# Mutations at the interface between a nanobody and a haloarchaeal transcriptional regulator

The target was a winged helix-turn-helix transcriptional regulator from Halobacteria, possibly a single domain of the full protein. Its site was a largely acidic surface formed by helices and their neighboring loops. The binder was a 125-residue nanobody, numbered sequentially rather than by an antibody scheme.

Target sequence: MPGEAEDNGLSDEELDLYGYVSSSKRRVSVVTALKDNPMTPKQVAESADIRLNHVSNVLSELSDEALVTCINPHRKRGRVYRLTEVGDRVSKKVIQNE

Starting nanobody: QVQLVESGGGVVQPGRSLRLSCAASGSISSINAMGWYRQAPGKQRELVASIFLKVGFTNYADSVKGRFTISRDNSKNTMYLQMNSLKPEDTAVYYCYARTVVVDSSGRRTLYYYWGQGTQVTVSS

Structure prediction before any mutation:
């Protein structure tokens, strides 16, 4: 992983995930909120101007596809989410094409 | 581990139809998505169609929209690509893929892509 040149180009294998994220305004908004920093669902809701229950559902959808991950899964409250490496690549393409 | 076997390719005239099949076996419970890529000689591989198994979301390349339909038969773990109104430009090797998500003990999710061997589709008069 470290030391690879990364040019924001898309992997051919990840085009299906790009399509999945880009098909939903909420998924786009959530990945955009996470592009720079890990966040709690409340922070995502504030950043994306989306109701918290919708954010929670989108985070679950993105986690199912390994686009986000919970850094502190043992917590009941204050869970923090970040983009995975794949999530970061997909979000960059999504943001680039906005 | 997931094994994928494509079938249904062949040589057809323009305007005709073919149906490709992709049978999945092995550790199939972790498959989250399946789909088709194609590669013509001297060209880069392109995504043709994908289906997300949990919600049924489908996506298509612009060049095939309205002509191709991806579907799945859950009871057989088989995915299909119905290709109607075939054109010479559709000539390629078609590869099915499956994407799995594996969750480790720390909760980290990792993606793996699996590929079939490819099936040739030739559209020629």
């Amino acid at each position: 992983m470290p030391g690879e040149a990364e040019d924001n180009g898309l992997s051919d294998e990840e085009l299906d995930l790009y399509g999945y994220v880009s098909s939903s305004k909420r998924r786009v908004s959530v990945v955009t909120a996470l592009k720079d920093n890990p966040m709690t669902p409340k922070q995502v809701a504030e950043s994306a101007d989306i109701r918290l229950n919708h954010v929670s559902n989108v985070l679950s959808e993105l986690s199912d596809e390994a686009l986000v991950t919970c850094i502190n899964p043992h917590r009941k409250r204050g869970r923090v989410y970040r983009l995975t490496e794949v999530g970061d690549r997909v979000s960059k393409k999504v943001i680039q094409n906005e | 581990q997931v094994q994928l076997v494509e079938s249904g390719g062949g040589v057809v005239q323009p305007g005709r139809s073919l149906r490709l099949s992709c049978a999945a076996s092995g550790s199939i419970s972790s498959i989250n998505a399946m789909g088709w890529y194609r590669q013509a000689p001297g060209k880069q591989r392109e995504l043709v169609a994908s289906i997300f198994l949990k919600v049924g979301f489908t996506n298509y390349a612009d060049s095939v929209k309205g002509r191709f339909t991806i579907s799945r038969d859950n009871s057989k773990n088989t995915m299909y690509l119905q290709m109607n109104s075939l054109k010479p430009e559709d000539t390629a090797v078609y590869y099915c893929y499956a994407r799995t998500v594996v969750v480790d003990s720390s909760g980290r999710r990792t993606l793996y892509y699996y590929w079939g061997q490819g099936t040739q589709v030739t559209v020629s008069s």

All structures and binding outcomes described here were computed, not measured. Each step mutated the best design so far, called the baseline, and was compared with it.

## Step 1: Asn32Thr + Phe52Gly

Asn32 in CDR1 hydrogen-bonded to the backbone of target Asp64, while Phe52 in CDR2 packed against target Asp16, Leu17, Tyr20 and Glu65. When both were mutated, predicted binding dropped sharply. No reliable binding pose emerged. Glycine removed the entire ring, a plausible cause, although threonine may also have contributed.

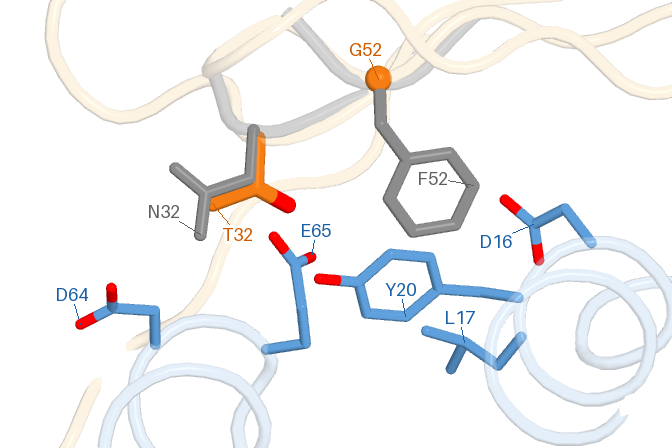
Asn32Thr + Phe52Gly overlaid on the earlier pose near target Tyr20, Asp64 and Glu65, with old side chains gray, new ones orange and target residues blue. Throughout, dashed lines are the polar contacts of just the one model drawn; a bond that most other predictions lack is treated as absent in the text.

## Step 2: Tyr97Pro + Leu111Tyr

In CDR3, Tyr97 hydrogen-bonded to and rested against target Asp16, and Leu111 contacted target Ala66 and Val86. The mutant's modelled interface was far worse than the baseline's, and its placement was uncertain. Proline could not donate the hydrogen bond, and tyrosine may have been too bulky at 111.

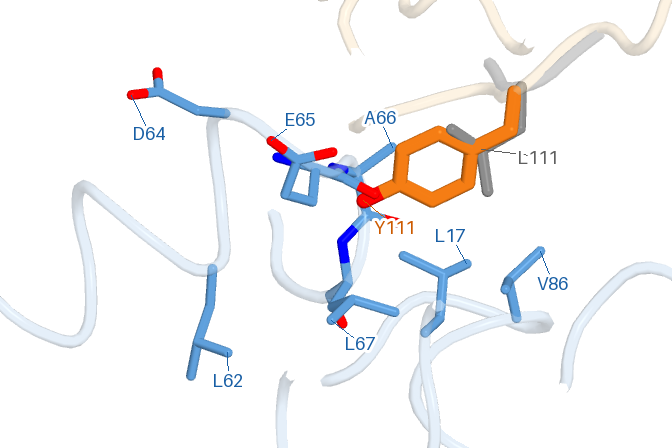
Leu111Tyr overlaid on the earlier pose near target Ala66 and Val86.

## Step 3: Phe52Asn + Arg99Phe

Alongside Phe52, this step changed Arg99 in CDR3, which formed salt bridges with target Asp16 and Glu65 and lay against target Leu17. The pair was strongly unfavorable for predicted binding and gave no dependable complex. Losing either the aromatic ring at 52 or the positive charge at 99 could have been responsible.

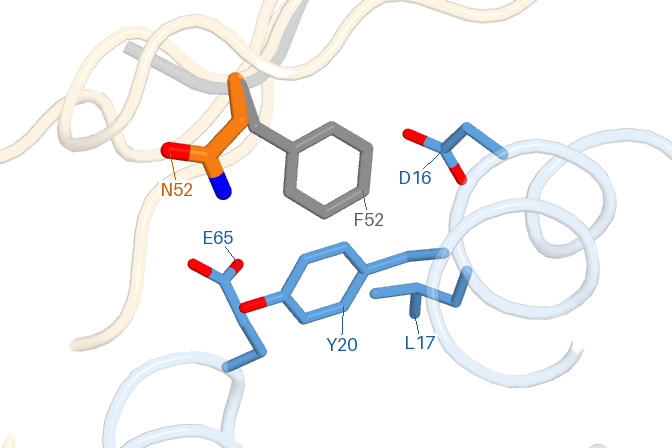
Phe52Asn overlaid on the earlier pose beside target Asp16, Leu17, Tyr20 and Glu65.

## Step 4: Phe52Leu + Phe57Tyr

Both CDR2 phenylalanines touched target Tyr20, and Phe57 also covered target Gly19 and Ser23. With these mutations, computed binding fell steeply, and the nanobody could not be placed with confidence. Leucine may have been a poor substitute for a flat ring, but its effect was inseparable from that of the added hydroxyl at 57.

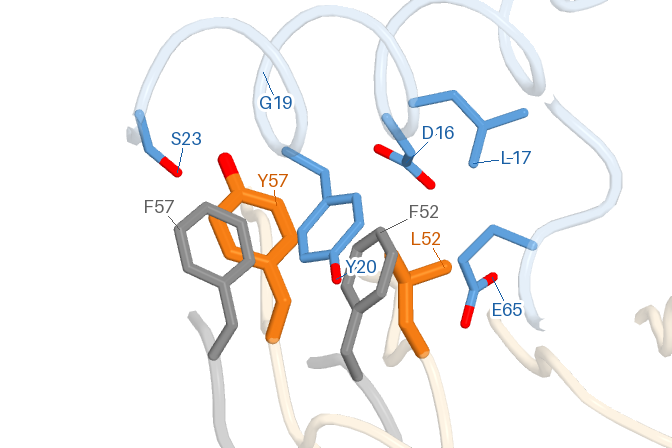
Phe52Leu + Phe57Tyr near target Leu17, Gly19, Tyr20 and Ser23.

## Step 5: Phe57Trp + Arg108Asn

Phe57 lay over target Gly19, Tyr20 and Ser23, whereas Arg108 in CDR3 had no persistent partner. The mutant's predicted interface was better, and it became the baseline.

Trp57 retained target Gly19 and Tyr20, and Asn108 only grazed target Thr69 and Arg82. Binder Val101 gained contact with target Ala66, but losses included the salt bridge from binder Arg99 to target Glu65. These contacts did not clearly explain the gain, and neither mutation could be credited alone.

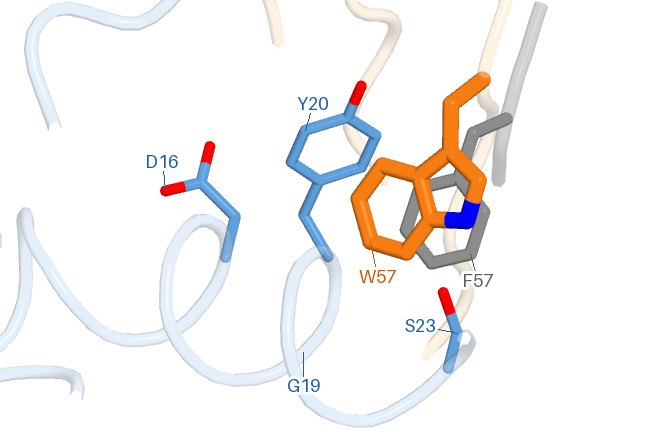
Phe57Trp beside target Asp16, Gly19, Tyr20 and Ser23.

## Step 6: Arg99His + Gly107Glu

Arg99 paired with target Asp16 and touched target Leu17, while the backbone of Gly107, also in CDR3, hydrogen-bonded to target Thr69. The combination was highly unfavorable for modelled binding, leaving the pose unresolved. Histidine, shorter and mostly neutral, probably could not replace the salt bridge, and glutamate may have restricted the loop.

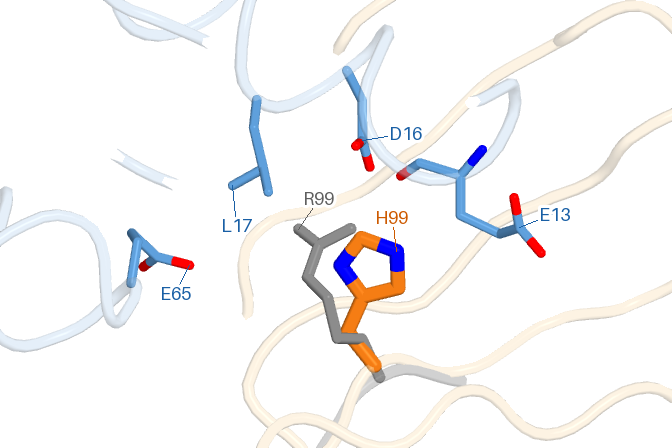
Arg99His overlaid on the earlier pose near target Glu13, Asp16, Leu17 and Glu65.

## Step 7: Val55Phe + Tyr113Glu

Val55 in CDR2 touched target Tyr20. Tyr113 in CDR3 packed against target Glu13 and hydrogen-bonded to its backbone. Mutating both greatly reduced predicted binding, and no trustworthy pose remained. Glutamate may have been repelled by target Glu13, or phenylalanine may have crowded target Tyr20.

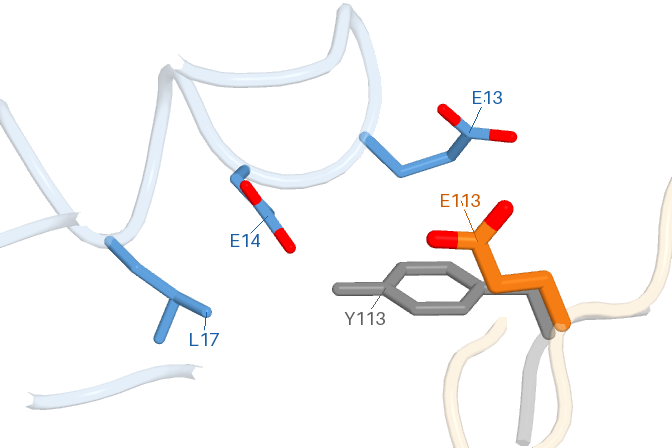
Tyr113Glu overlaid on the earlier pose near target Glu13, Glu14 and Leu17.

## Step 8: Phe52Ile + Tyr97Phe

Phe52 and Tyr97 both met target Asp16, through packing and a hydrogen bond respectively. The computed interface was much worse than the baseline's.

Ile52 kept target Tyr20 and Glu65 but no longer reached Asp16 or Leu17, and Phe97, lacking a hydroxyl, only brushed target Asp16. A new hydrogen bond from binder Tyr113 to that aspartate and the restored salt bridge from binder Arg99 to target Glu65 apparently did not compensate.

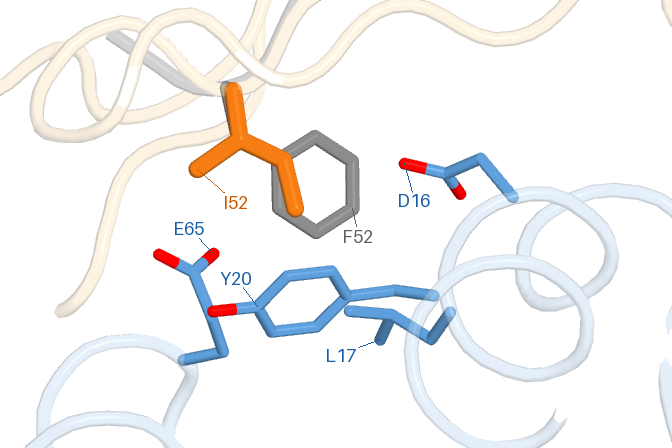
Phe52Ile beside target Asp16, Leu17, Tyr20 and Glu65.

## Step 9: Phe52Met + Leu111Tyr

Phe52 sat beside target Leu17 and Tyr20, and Leu111 against target Ala66 and Val86. These mutations were very unfavorable for predicted binding and yielded no credible pose. Flexible methionine may not have reproduced the ring's packing, although Leu111Tyr had also been present in the poor result of step 2.

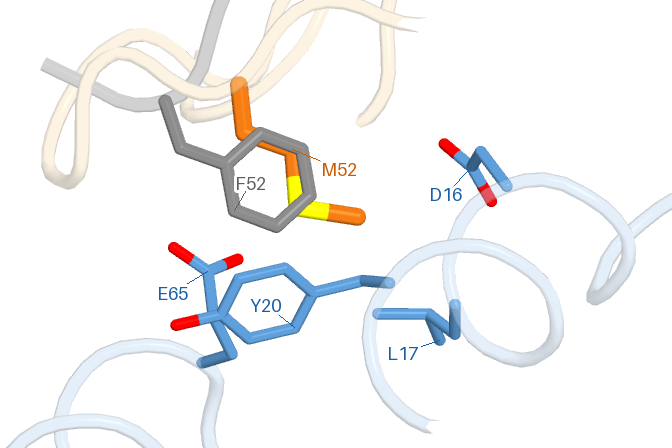
Phe52Met beside target Asp16, Leu17, Tyr20 and Glu65.

## Step 10: Phe52Ile

Phe52, which spanned target Asp16, Leu17, Tyr20 and Glu65, was now mutated alone. Modelled binding dropped.

Ile52 held only target Tyr20 and Glu65. Binder Arg99 regained target Glu65, but binder Leu47 and Tyr97 lost their respective packing and hydrogen bond with target Asp16. The ring therefore seemed to support neighboring contacts as well as its own.

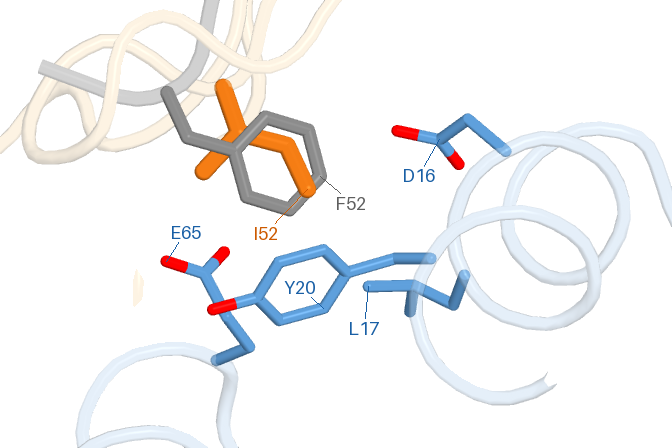
Phe52Ile among target Asp16, Leu17, Tyr20 and Glu65.

## Step 11: Leu111Trp

Leu111 occupied the small nonpolar patch formed by target Ala66 and Val86. With tryptophan there, the predicted interface was far worse, and no convincing pose was found. This single mutation suggested limited room at 111, consistent with both earlier tyrosine variants.

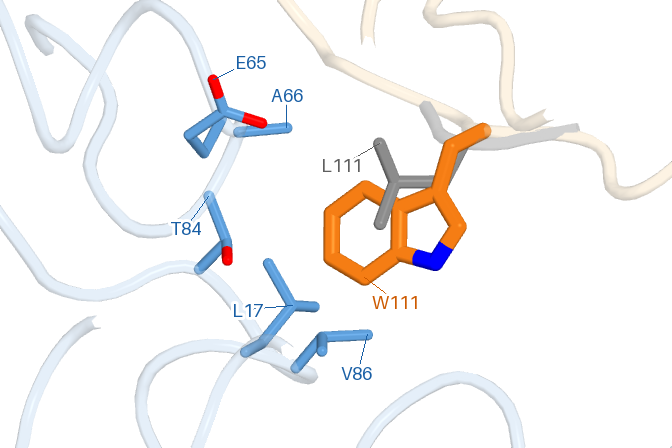
Leu111Trp near target Glu65, Ala66, Thr84 and Val86.

## Step 12: Trp57Asp

Trp57 rested on target Gly19 and Tyr20. Aspartate was favorable for predicted binding and was carried forward.

Asp57 still touched target Tyr20 and formed a salt bridge with target Arg27, a positive residue on an otherwise acidic site. This pairing probably accounted for the gain and implied that no ring was needed at 57. Elsewhere, binder Leu47, Val55 and Tyr97 gained packing against target Leu15, Glu61 and Asp16 respectively, while binder Arg45 lost its salt bridge with target Glu13.

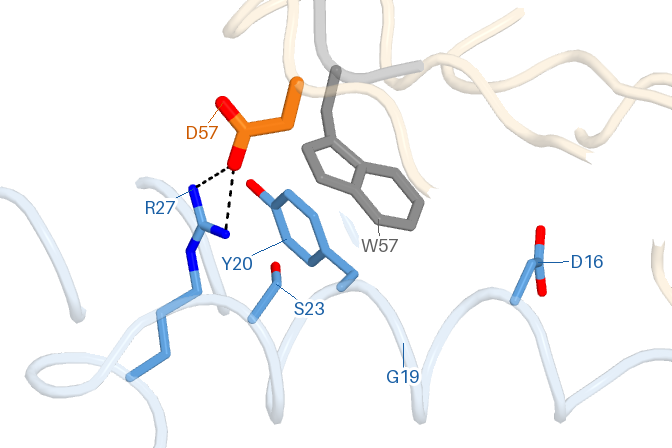
Trp57Asp near target Gly19, Tyr20, Ser23 and Arg27.

## Step 13: Phe52Ile

In the new baseline, Phe52 still contacted target Asp16, Leu17, Tyr20 and Glu65. When isoleucine was tried again, computed binding fell sharply.

Ile52 retained only target Tyr20, and binder Val55 lost target Glu61, although binder Asn59 gained target Gly19. The smaller, branched side chain again appeared unable to cover the ring's footprint.

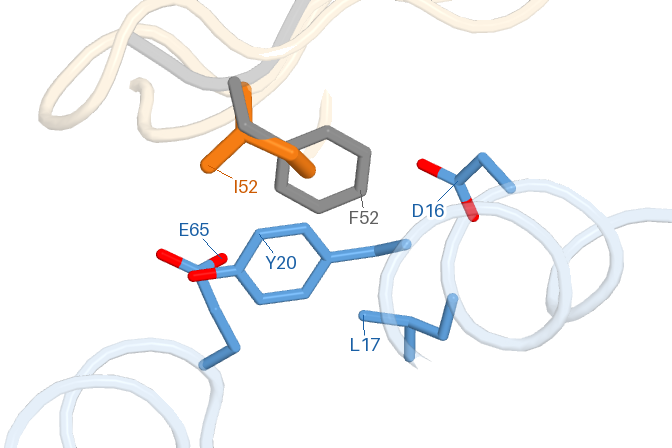
Phe52Ile next to target Asp16, Leu17, Tyr20 and Glu65.

## Step 14: Arg99Tyr + Arg109Ser

Arg99 bridged target Asp16 and Glu65. Arg109, further along CDR3, hydrogen-bonded to the backbone and side chain of target Ser63 and touched target Ala66. The modelled interface was far poorer than the baseline's, with no well-defined pose. Removing two positive charges probably suited the acidic surface badly, though their contributions could not be separated.

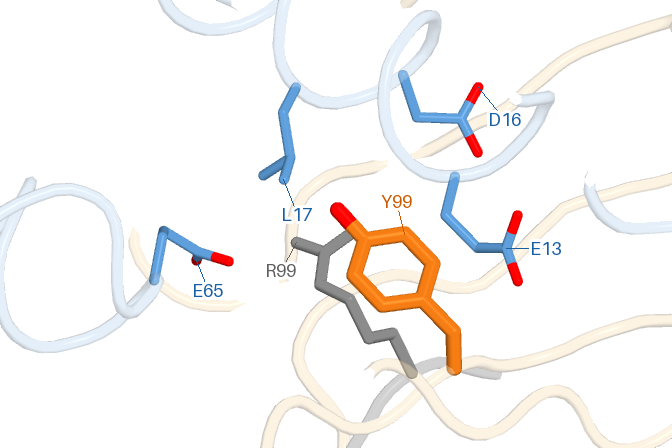
Arg99Tyr near target Glu13, Asp16, Leu17 and Glu65.

## Step 15: Lys54Arg + Arg99Phe

Lys54 in CDR2 formed a salt bridge with target Asp64, and Arg99 did so with target Asp16 and Glu65. The pair was strongly unfavorable for predicted binding and gave no reliable placement. Because Lys54Arg preserved its charge, the loss of Arg99 was the likelier cause.

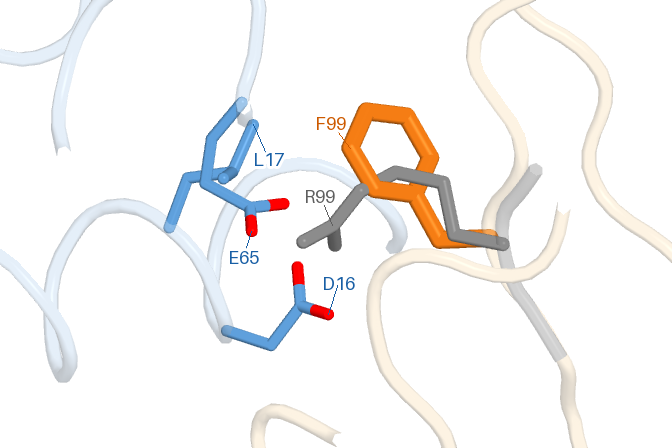
Arg99Phe overlaid on the earlier pose beside target Asp16, Leu17 and Glu65.

## Step 16: Leu111Pro + Tyr113Phe

Leu111 contacted target Ala66 and Val86. Tyr113 lay against target Glu13 and hydrogen-bonded to its backbone and to target Asp16. With both mutated, predicted binding rose, and the changes were kept.

Pro111 retained only target Ala66, and Phe113 packed on target Glu13 without hydrogen bonds. Binder Arg99 gained a hydrogen bond to the backbone of target Glu13 but lost target Glu65, and binder Trp115 lost target Glu13. Proline may have stiffened CDR3, but the contacts alone did not explain the gain, and neither mutation was tested separately.

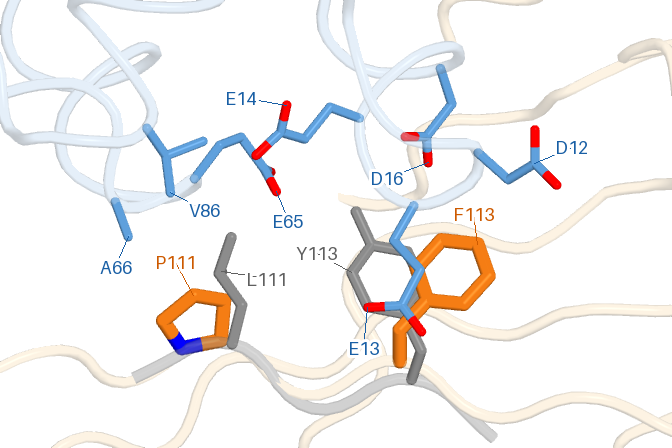
Leu111Pro + Tyr113Phe near target Glu13, Asp16, Ala66 and Val86.

## The final design

The best design carried Phe57Asp + Arg108Asn + Leu111Pro + Tyr113Phe. Its predicted binding was far better than that of the starting nanobody, and its interface was modelled with confidence.

Final nanobody: QVQLVESGGGVVQPGRSLRLSCAASGSISSINAMGWYRQAPGKQRELVASIFLKVGDTNYADSVKGRFTISRDNSKNTMYLQMNSLKPEDTAVYYCYARTVVVDSSGNRTPYFYWGQGTQVTVSS

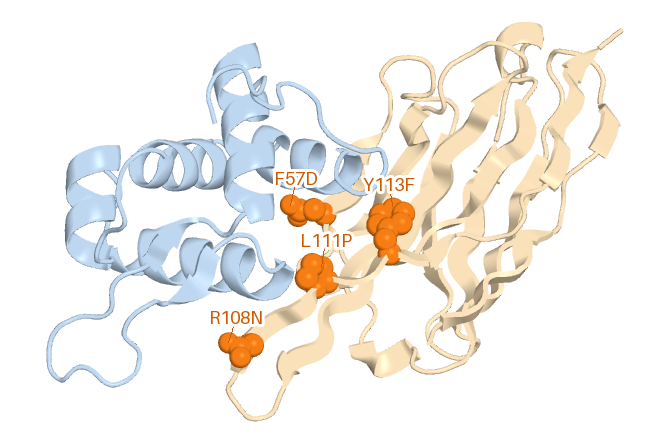
The final complex, with the target pale blue, the binder pale orange and side chains differing from the start as orange spheres.

## What the predictions favored

The predictions favored phenylalanine at binder position 52, spanning target Asp16, Leu17, Tyr20 and Glu65, and aspartate at 57, opposite target Arg27. Single mutations supported both. They also favored keeping binder Arg99 and Tyr97 as cationic and hydrogen-bonding partners for target Asp16, although these were only changed alongside other residues. On similarly indirect evidence, binder Lys54 and Asn32 suited target Asp64, and binder Arg109 suited target Ser63. Compact proline at 111, against target Ala66, was favored together with phenylalanine at 113, against target Glu13.

The changes to avoid, according to the models, were nonaromatic replacements at 52 and a bulky ring at 111 and, less certainly, loss of the charge at 99 or a glutamate at 113.